A nanobody against histidinol-phosphate transaminase

The target is histidinol-phosphate transaminase, possibly a single domain of it: MQVKDALVGERRRLMAALADVPYLEPYPSHANFILCKVQGRDAKGVKDALANKGIMVRHYAKKELSGFIRISVGKPEHTDALLEALHSI

The starting binder is a nanobody, numbered sequentially along its chain: QVQLQESGGGLVQPGGSLRLSCAASGTILSLYEMGWYRQAPGKERELVASISRRGNIVYAESVEGRFTISRDNVKNTLYLQMNSLKPEDTAMYYCRDSRPSSWGQGTQVTVSS

This is the structural model for those sequences.
Amino acid sequence: MQVKDALVGERRRLMAALADVPYLEPYPSHANFILCKVQGRDAKGVKDALANKGIMVRHYAKKELSGFIRISVGKPEHTDALLEALHSI
Amino acid sequence: QVQLQESGGGLVQPGGSLRLSCAASGTILSLYEMGWYRQAPGKERELVASISRRGNIVYAESVEGRFTISRDNVKNTLYLQMNSLKPEDTAMYYCRDSRPSSWGQGTQVTVSS
């Protein structure tokens, strides 16, 4: 249960920060990840650009999901590194 | 390197107030988001409050309405005003800077009758 409080708090922080990334539209989540629609850019390209900076997100080739990336909720250091990368690509 | 030093913790009765301060040194130009986290024994660190460069604020649900985060960019200092304190607020409180990613040493807050 203690892990749940840390997850929920960091998810709130991540969700708020993702809303400020102009090429992402984050979807509300009650899980340990946030699904984001990628706008005005190729979603696979965003995944690959983040990977080049050491940031791993998930992208699915399925047609219905190909415009999305899935971002795990992690430790605060991970959130910060992810956001820095998102604003640099 | 950014160095963060918390102060203002202590022992307080339920319903009381404390004001935490976090003095930052290093570079303010790289500061995008700062925040307060807390860790009670046996628990993971959890977000308490964060404030973005533009002043956008996020609070943990458990502290919303009771705690207020603020920042003085001239003094390079982050504050946390804690009102209506409860025993469940007992924890080590850490200041965090997101750019570069760094933590302070922590200041203990104990809410007990």

All structures and binding effects described here are predicted by computation, and none has been measured.

Step 1. Two changes are made to the binder, V58L in CDR2 and S101T in CDR3, and the predicted outcome is a decline in binding. In the starting design, Val58 rests against the target's Arg12, while Ser101 just grazes the target's Glu77 and Asp80. With both side chains slightly enlarged, the model cannot place the binder reliably. Either site could be short of room, but the pair does not tell us which. The starting design remains the current lead.

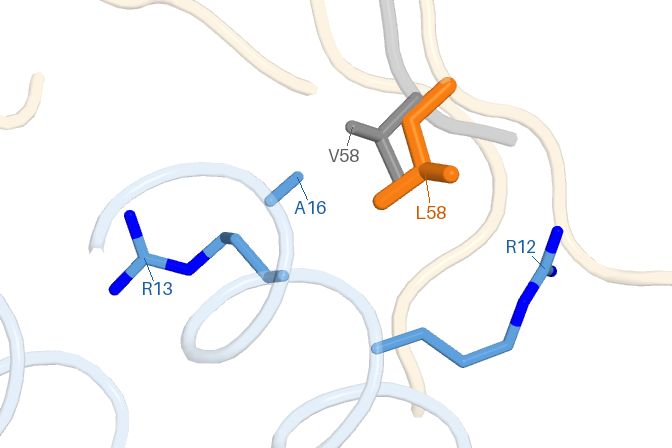
V58L with the target's Arg12, Arg13 and Ala16, showing the old side chain in gray, the new one in orange and target residues in blue. These views use one predicted model apiece and draw its polar contacts as dashes; only those that persist from model to model count as bonds in the text.

Step 2. For the binder carrying R54K, in CDR2, the modelled association with the target is on par with the current lead. Arg54 has no consistent contact, and Lys54 lies against the target's Asp20. The swap keeps the positive charge, and the new contact forms no salt bridge, which may be why it counts for so little. The change is not kept.

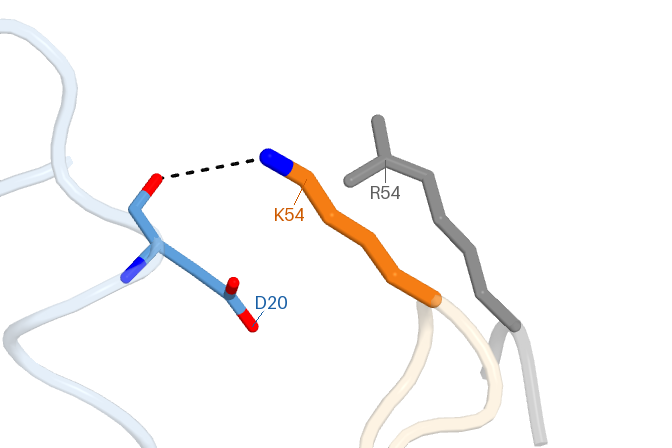
R54K with the target's Asp20.

Step 3. After S98N, in CDR3, predicted binding moves downward. Ser98 sits against the target's Asp80, whereas the asparagine version has no dependable docked position. Both residues are polar, so I suspect that the larger amide fits poorly in a space that suits a hydroxyl. Ser98 stays.

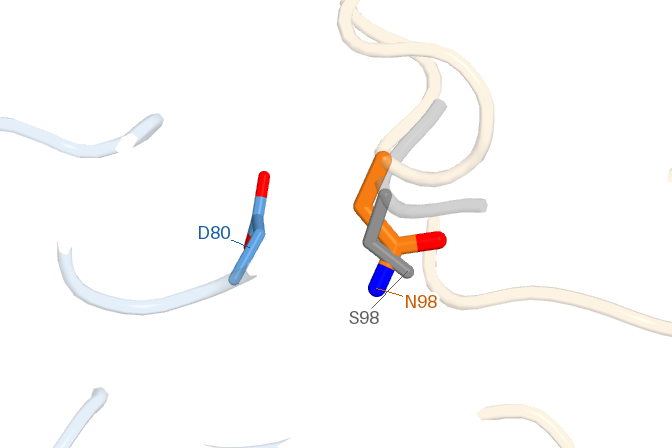
S98N with the target's Asp80.

Step 4. The outcome of R54K together with N56R, both in CDR2, is a predicted gain in binding. Asn56 only brushes the target's Asp20, but Arg56 lies along the target's Ala16 and forms a salt bridge with Asp20. Arginine suits this stretch of helix, since its aliphatic stem can cover the alanine while its charged tip reaches the carboxylate. Lys54 makes only a glancing contact with Asp20, and R54K alone was neutral in step 2, so the gain most likely comes from Arg56. Both changes go into the current lead.

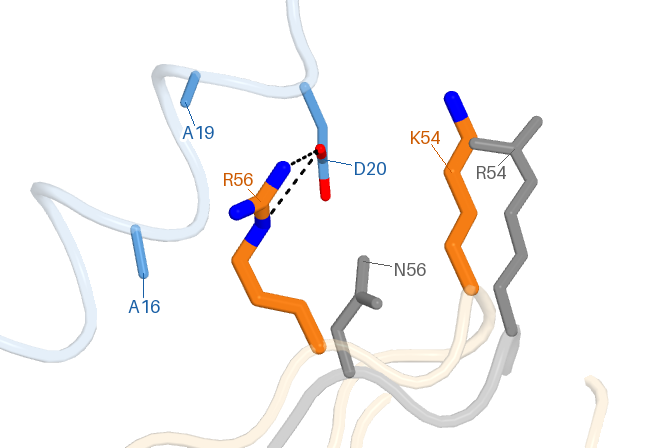
N56R and R54K with the target's Ala16, Ala19 and Asp20.

Step 5. If E33V is applied to the binder's CDR1, binding is expected to go down sharply. Glu33 forms a salt bridge with the target's Arg13, although it also sits near the like charge of the target's Asp80. Valine removes both the attraction and the repulsion, and the model no longer finds a convincing complex. The pairing with Arg13 appears to be worth much more than the repulsion costs, and Glu33 is retained.

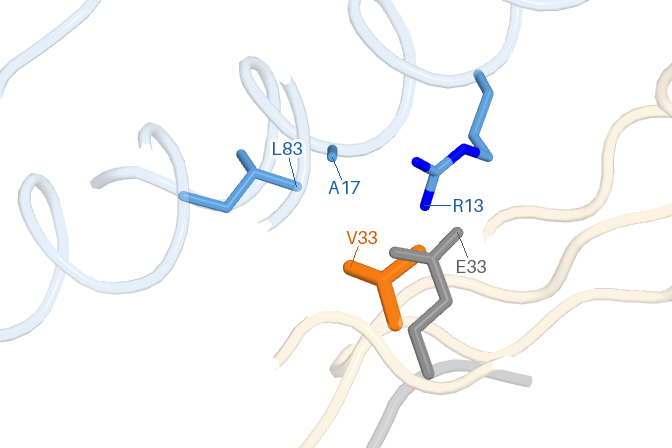
E33V with the target's Arg13, Ala17 and Leu83.

Step 6. With E33V and K54R together, predicted affinity is severely compromised. Position 54, where lysine skims the target's Asp20, returns to its original arginine, and position 33 again gives up the acid that pairs with the target's Arg13. No reliable binding mode emerges. E33V does this much on its own, so it is enough to account for the result, and arginine at 54 offers no rescue. Neither change is kept.

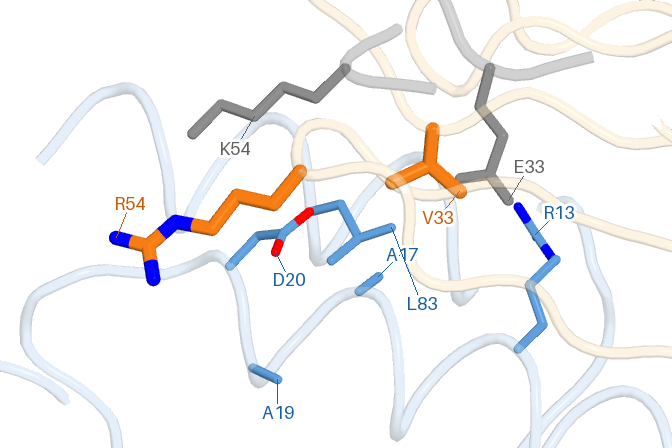
E33V and K54R with the target's Arg13, Ala17, Ala19, Asp20 and Leu83.

Step 7. The binder receives S98N and R99W in CDR3, and the computed outcome is a large decline. In the current lead, Ser98 touches the target's Asp80 and Arg99 forms a salt bridge with the target's Glu84. The variant cannot be docked with confidence. S98N was already unfavorable in step 3, and putting a bulky, neutral indole in place of the charge beside Glu84 plausibly adds to the damage, though R99W is not tested alone. Both are dropped.

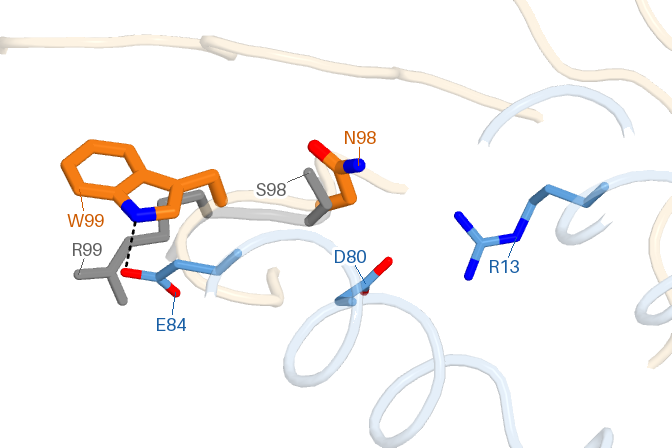
S98N and R99W with the target's Arg13, Asp80 and Glu84.

Step 8. With Y32W, in CDR1, the binder's predicted association is about level with the current lead. Neither tyrosine nor tryptophan makes a lasting contact with the target. Although this position neighbors Glu33, the larger ring seems to have nothing to lie against. Tyr32 stays.

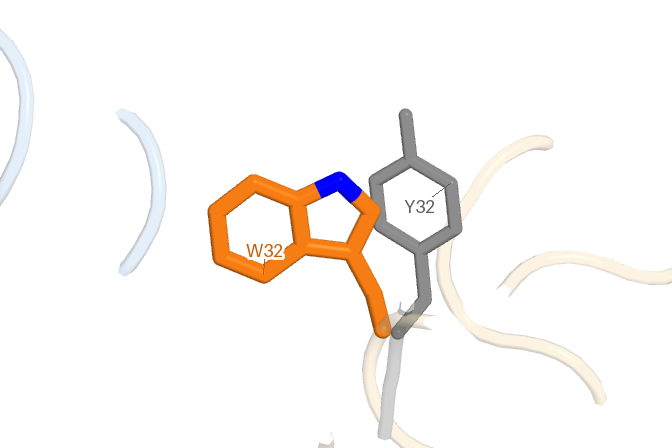
Y32W, with no target residue close enough to be drawn.

Step 9. After Y59V in CDR2 and R99Q in CDR3, the model has binding moving downward. Position 59 hydrogen bonds to the target's Arg12 through its backbone, and valine preserves that bond. At position 99, the salt bridge with the target's Glu84 gives way to a marginal touch from glutamine. The lost charge pair is the more obvious explanation, but the tyrosine ring could also be supporting the binder's own fold, and this step cannot separate the two. The current lead is unchanged.

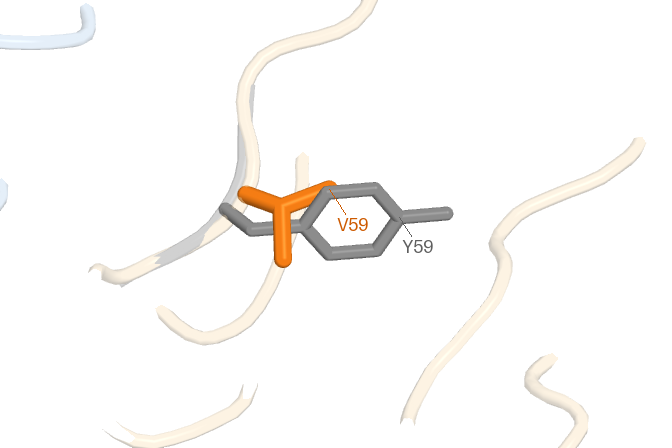
Y59V, with no target residue close enough to be drawn.

Step 10. The outcome of S98M is a predicted loss of binding. Serine contacts the target's Asp80, and methionine reaches both Asp80 and the target's Arg13, while the binder's Ser101 picks up a hydrogen bond to Asp80. The added contacts do not explain a loss. Still, asparagine and methionine both do worse than serine, which suggests that this spot among charged side chains prefers something small. The change is set aside.

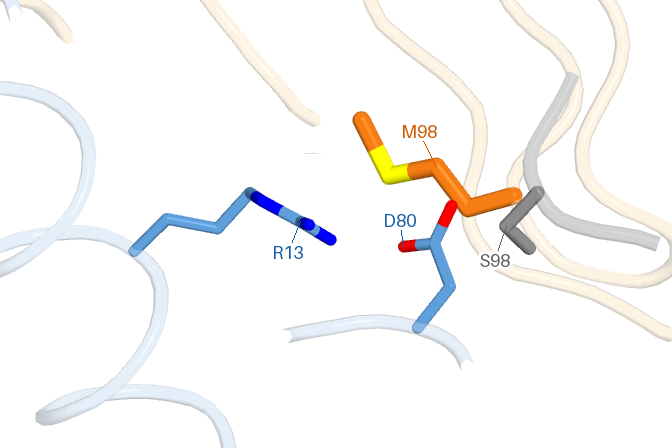
S98M with the target's Arg13 and Asp80.

Step 11. If K54I is applied, binding is predicted to go down. Isoleucine, like lysine, is only just in contact with the target's Asp20, and elsewhere the binder's Arg96 loses its salt bridge with the target's Glu77. The local contacts say little about the cause. Since arginine and lysine perform alike here, a flexible, positive side chain may simply suit the surroundings of Asp20 better than a branched hydrophobic one. Lys54 is retained.

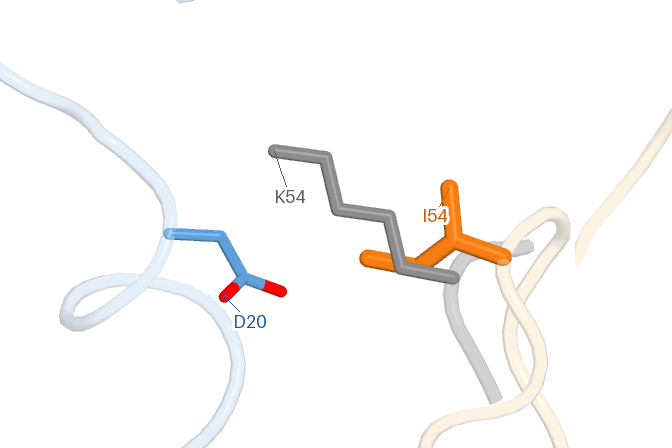
K54I with the target's Asp20.

Step 12. With R96H, at the base of CDR3, modelled affinity is improved. Arg96 lies against the target's Pro76 and Glu77 and forms salt bridges with Glu77 and Asp80. His96 trades all of that for a hydrogen bond to Asp80. Around it, the binder's Ser101 now touches and hydrogen bonds to Asp80, Ser98 slips out of contact with it, and Glu33 is no longer close to its like charge. My reading is that the shorter side chain lets the loop settle better around Asp80. It may also help to remove a positive charge that, in the starting design, lay near the target's Arg13. His96 joins the current lead.

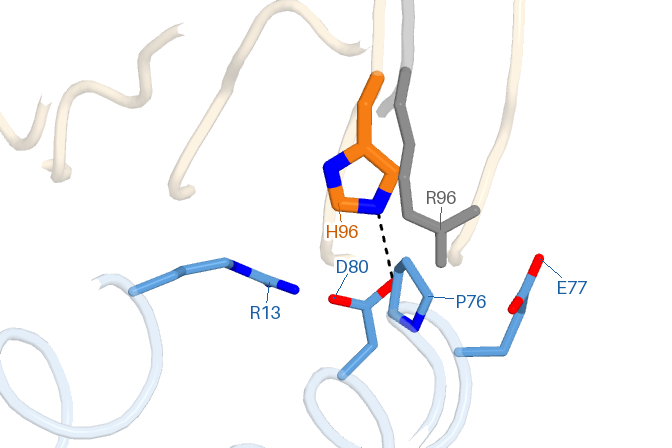
R96H with the target's Arg13, Pro76, Glu77 and Asp80.

Step 13. The changes R56Y in CDR2 and S101Y in CDR3 are made together, and the predicted outcome is a steep decline. Arg56 covers the target's Ala16 and pairs with Asp20, and Ser101 hydrogen bonds to the target's Asp80. With tyrosine at both positions, the model settles on no trustworthy arrangement. One ring removes a charge and the other probably crowds a close polar contact, so either could be responsible. Neither is kept.

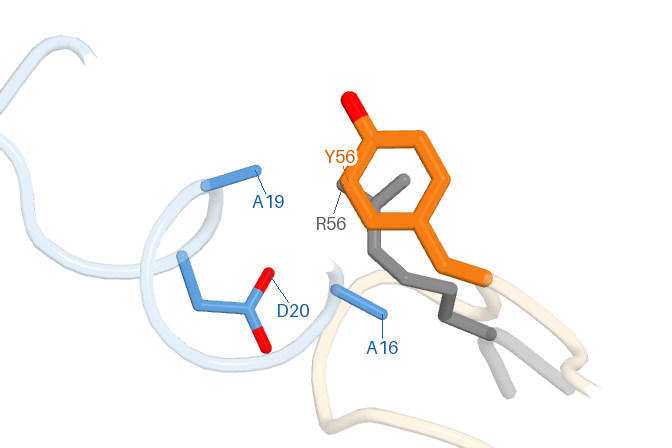
R56Y with the target's Ala16, Ala19 and Asp20.

Step 14. For the binder carrying M34T, in CDR1, association is predicted to be favored over the current lead. Neither methionine nor threonine makes a steady contact with the target, and this position normally points into a nanobody's core. The differences appear elsewhere. The binder's Ser52 gains a hydrogen bond to the target's Asp20, Ser50 meets the target's Arg13, and Glu44 meets the target's Val3. Meanwhile the target's Asp5 loses its salt bridge with the binder's Lys43 and its packing against Glu46. I infer an indirect effect, in which a smaller inward-facing residue lets CDR2 sit more closely on the target. Thr34 is carried into the current lead.

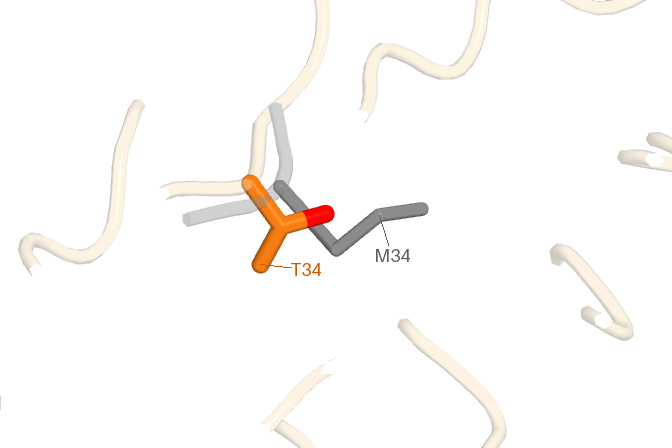
M34T, with no target residue close enough to be drawn.

Step 15. After R56M, computed binding moves downward. In the current lead, Arg56 lies across the target's Ala16 and Ala19, hydrogen bonds to the backbone of Ala19 and forms the salt bridge with Asp20. Methionine keeps only the Ala16 contact, and the binder's Ser50 also comes away from the target's Arg13. Methionine is a fair mimic of arginine's stem, so the comparison points to the guanidinium group as the valuable part. Arg56 stays.

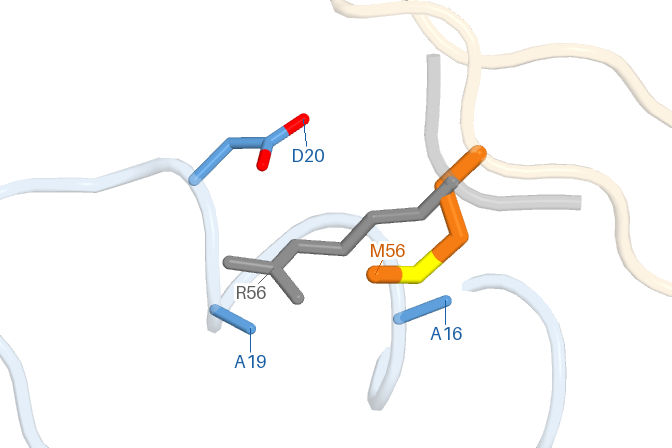
R56M with the target's Ala16, Ala19 and Asp20.

Step 16. The outcome of S101V is a loss of predicted binding. Valine still touches the target's Asp80 but has no hydroxyl to hydrogen bond with it. Farther off, the binder's Ser52 gains contact with the target's Ala16, while Glu44 leaves Val3, Ser50 leaves Arg13, and Arg56 loses its bond to the Ala19 backbone. The missing hydrogen bond is a likely cause, and size may matter too, since threonine and tyrosine both carry hydroxyls yet appeared in unfavorable pairs. Ser101 is retained.

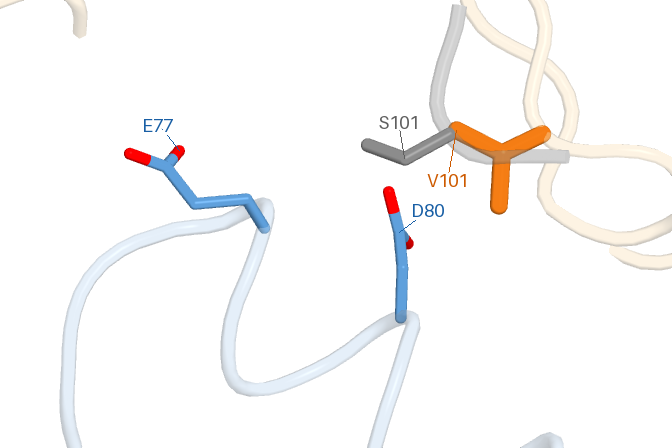
S101V with the target's Glu77 and Asp80.

The best design is the lead from step 14, which carries M34T, R54K, N56R and R96H. It has a confidently modelled interface and is predicted to bind far better than the starting nanobody.

Its sequence is: QVQLQESGGGLVQPGGSLRLSCAASGTILSLYETGWYRQAPGKERELVASISRKGRIVYAESVEGRFTISRDNVKNTLYLQMNSLKPEDTAMYYCHDSRPSSWGQGTQVTVSS

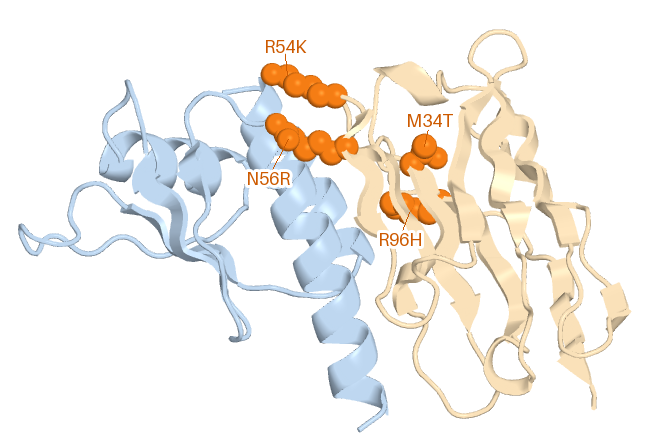
The whole final complex, with the target in pale blue, the binder in pale orange and the side chains that differ from the start as orange spheres.

The predictions favor a binder that matches the charges along the target's helices with well-placed partners. The strongest evidence is for an acid at binder position 33, facing the target's Arg13, and an arginine at 56, spanning Ala16 and Ala19 to reach Asp20. Around the target's Asp80 they favor compact polar residues, with histidine at 96 and serine at 98 and 101, so an acid on the target does not always call for an arginine. A positive side chain is preferred at 54, and probably at 99 opposite Glu84, although 99 was only changed in pairs. Threonine at 34 appears to help from behind the interface.

The rest of the modelled interface comes largely from the framework. The binder's Tyr37 hydrogen bonds to the target's Glu10 and Arg13, Leu47 covers Gly9 and Arg13, Glu44 and Glu64 pair with Lys75 and Arg12 respectively, and Trp103 rests on Pro76 and hydrogen bonds to Glu77. None of these was varied, so their importance is inferred from the structure alone. The predictions argue against hydrophobic replacements at 33, 54, 56 or 101 and against larger side chains at 98, and they show no benefit from a bigger ring at 32.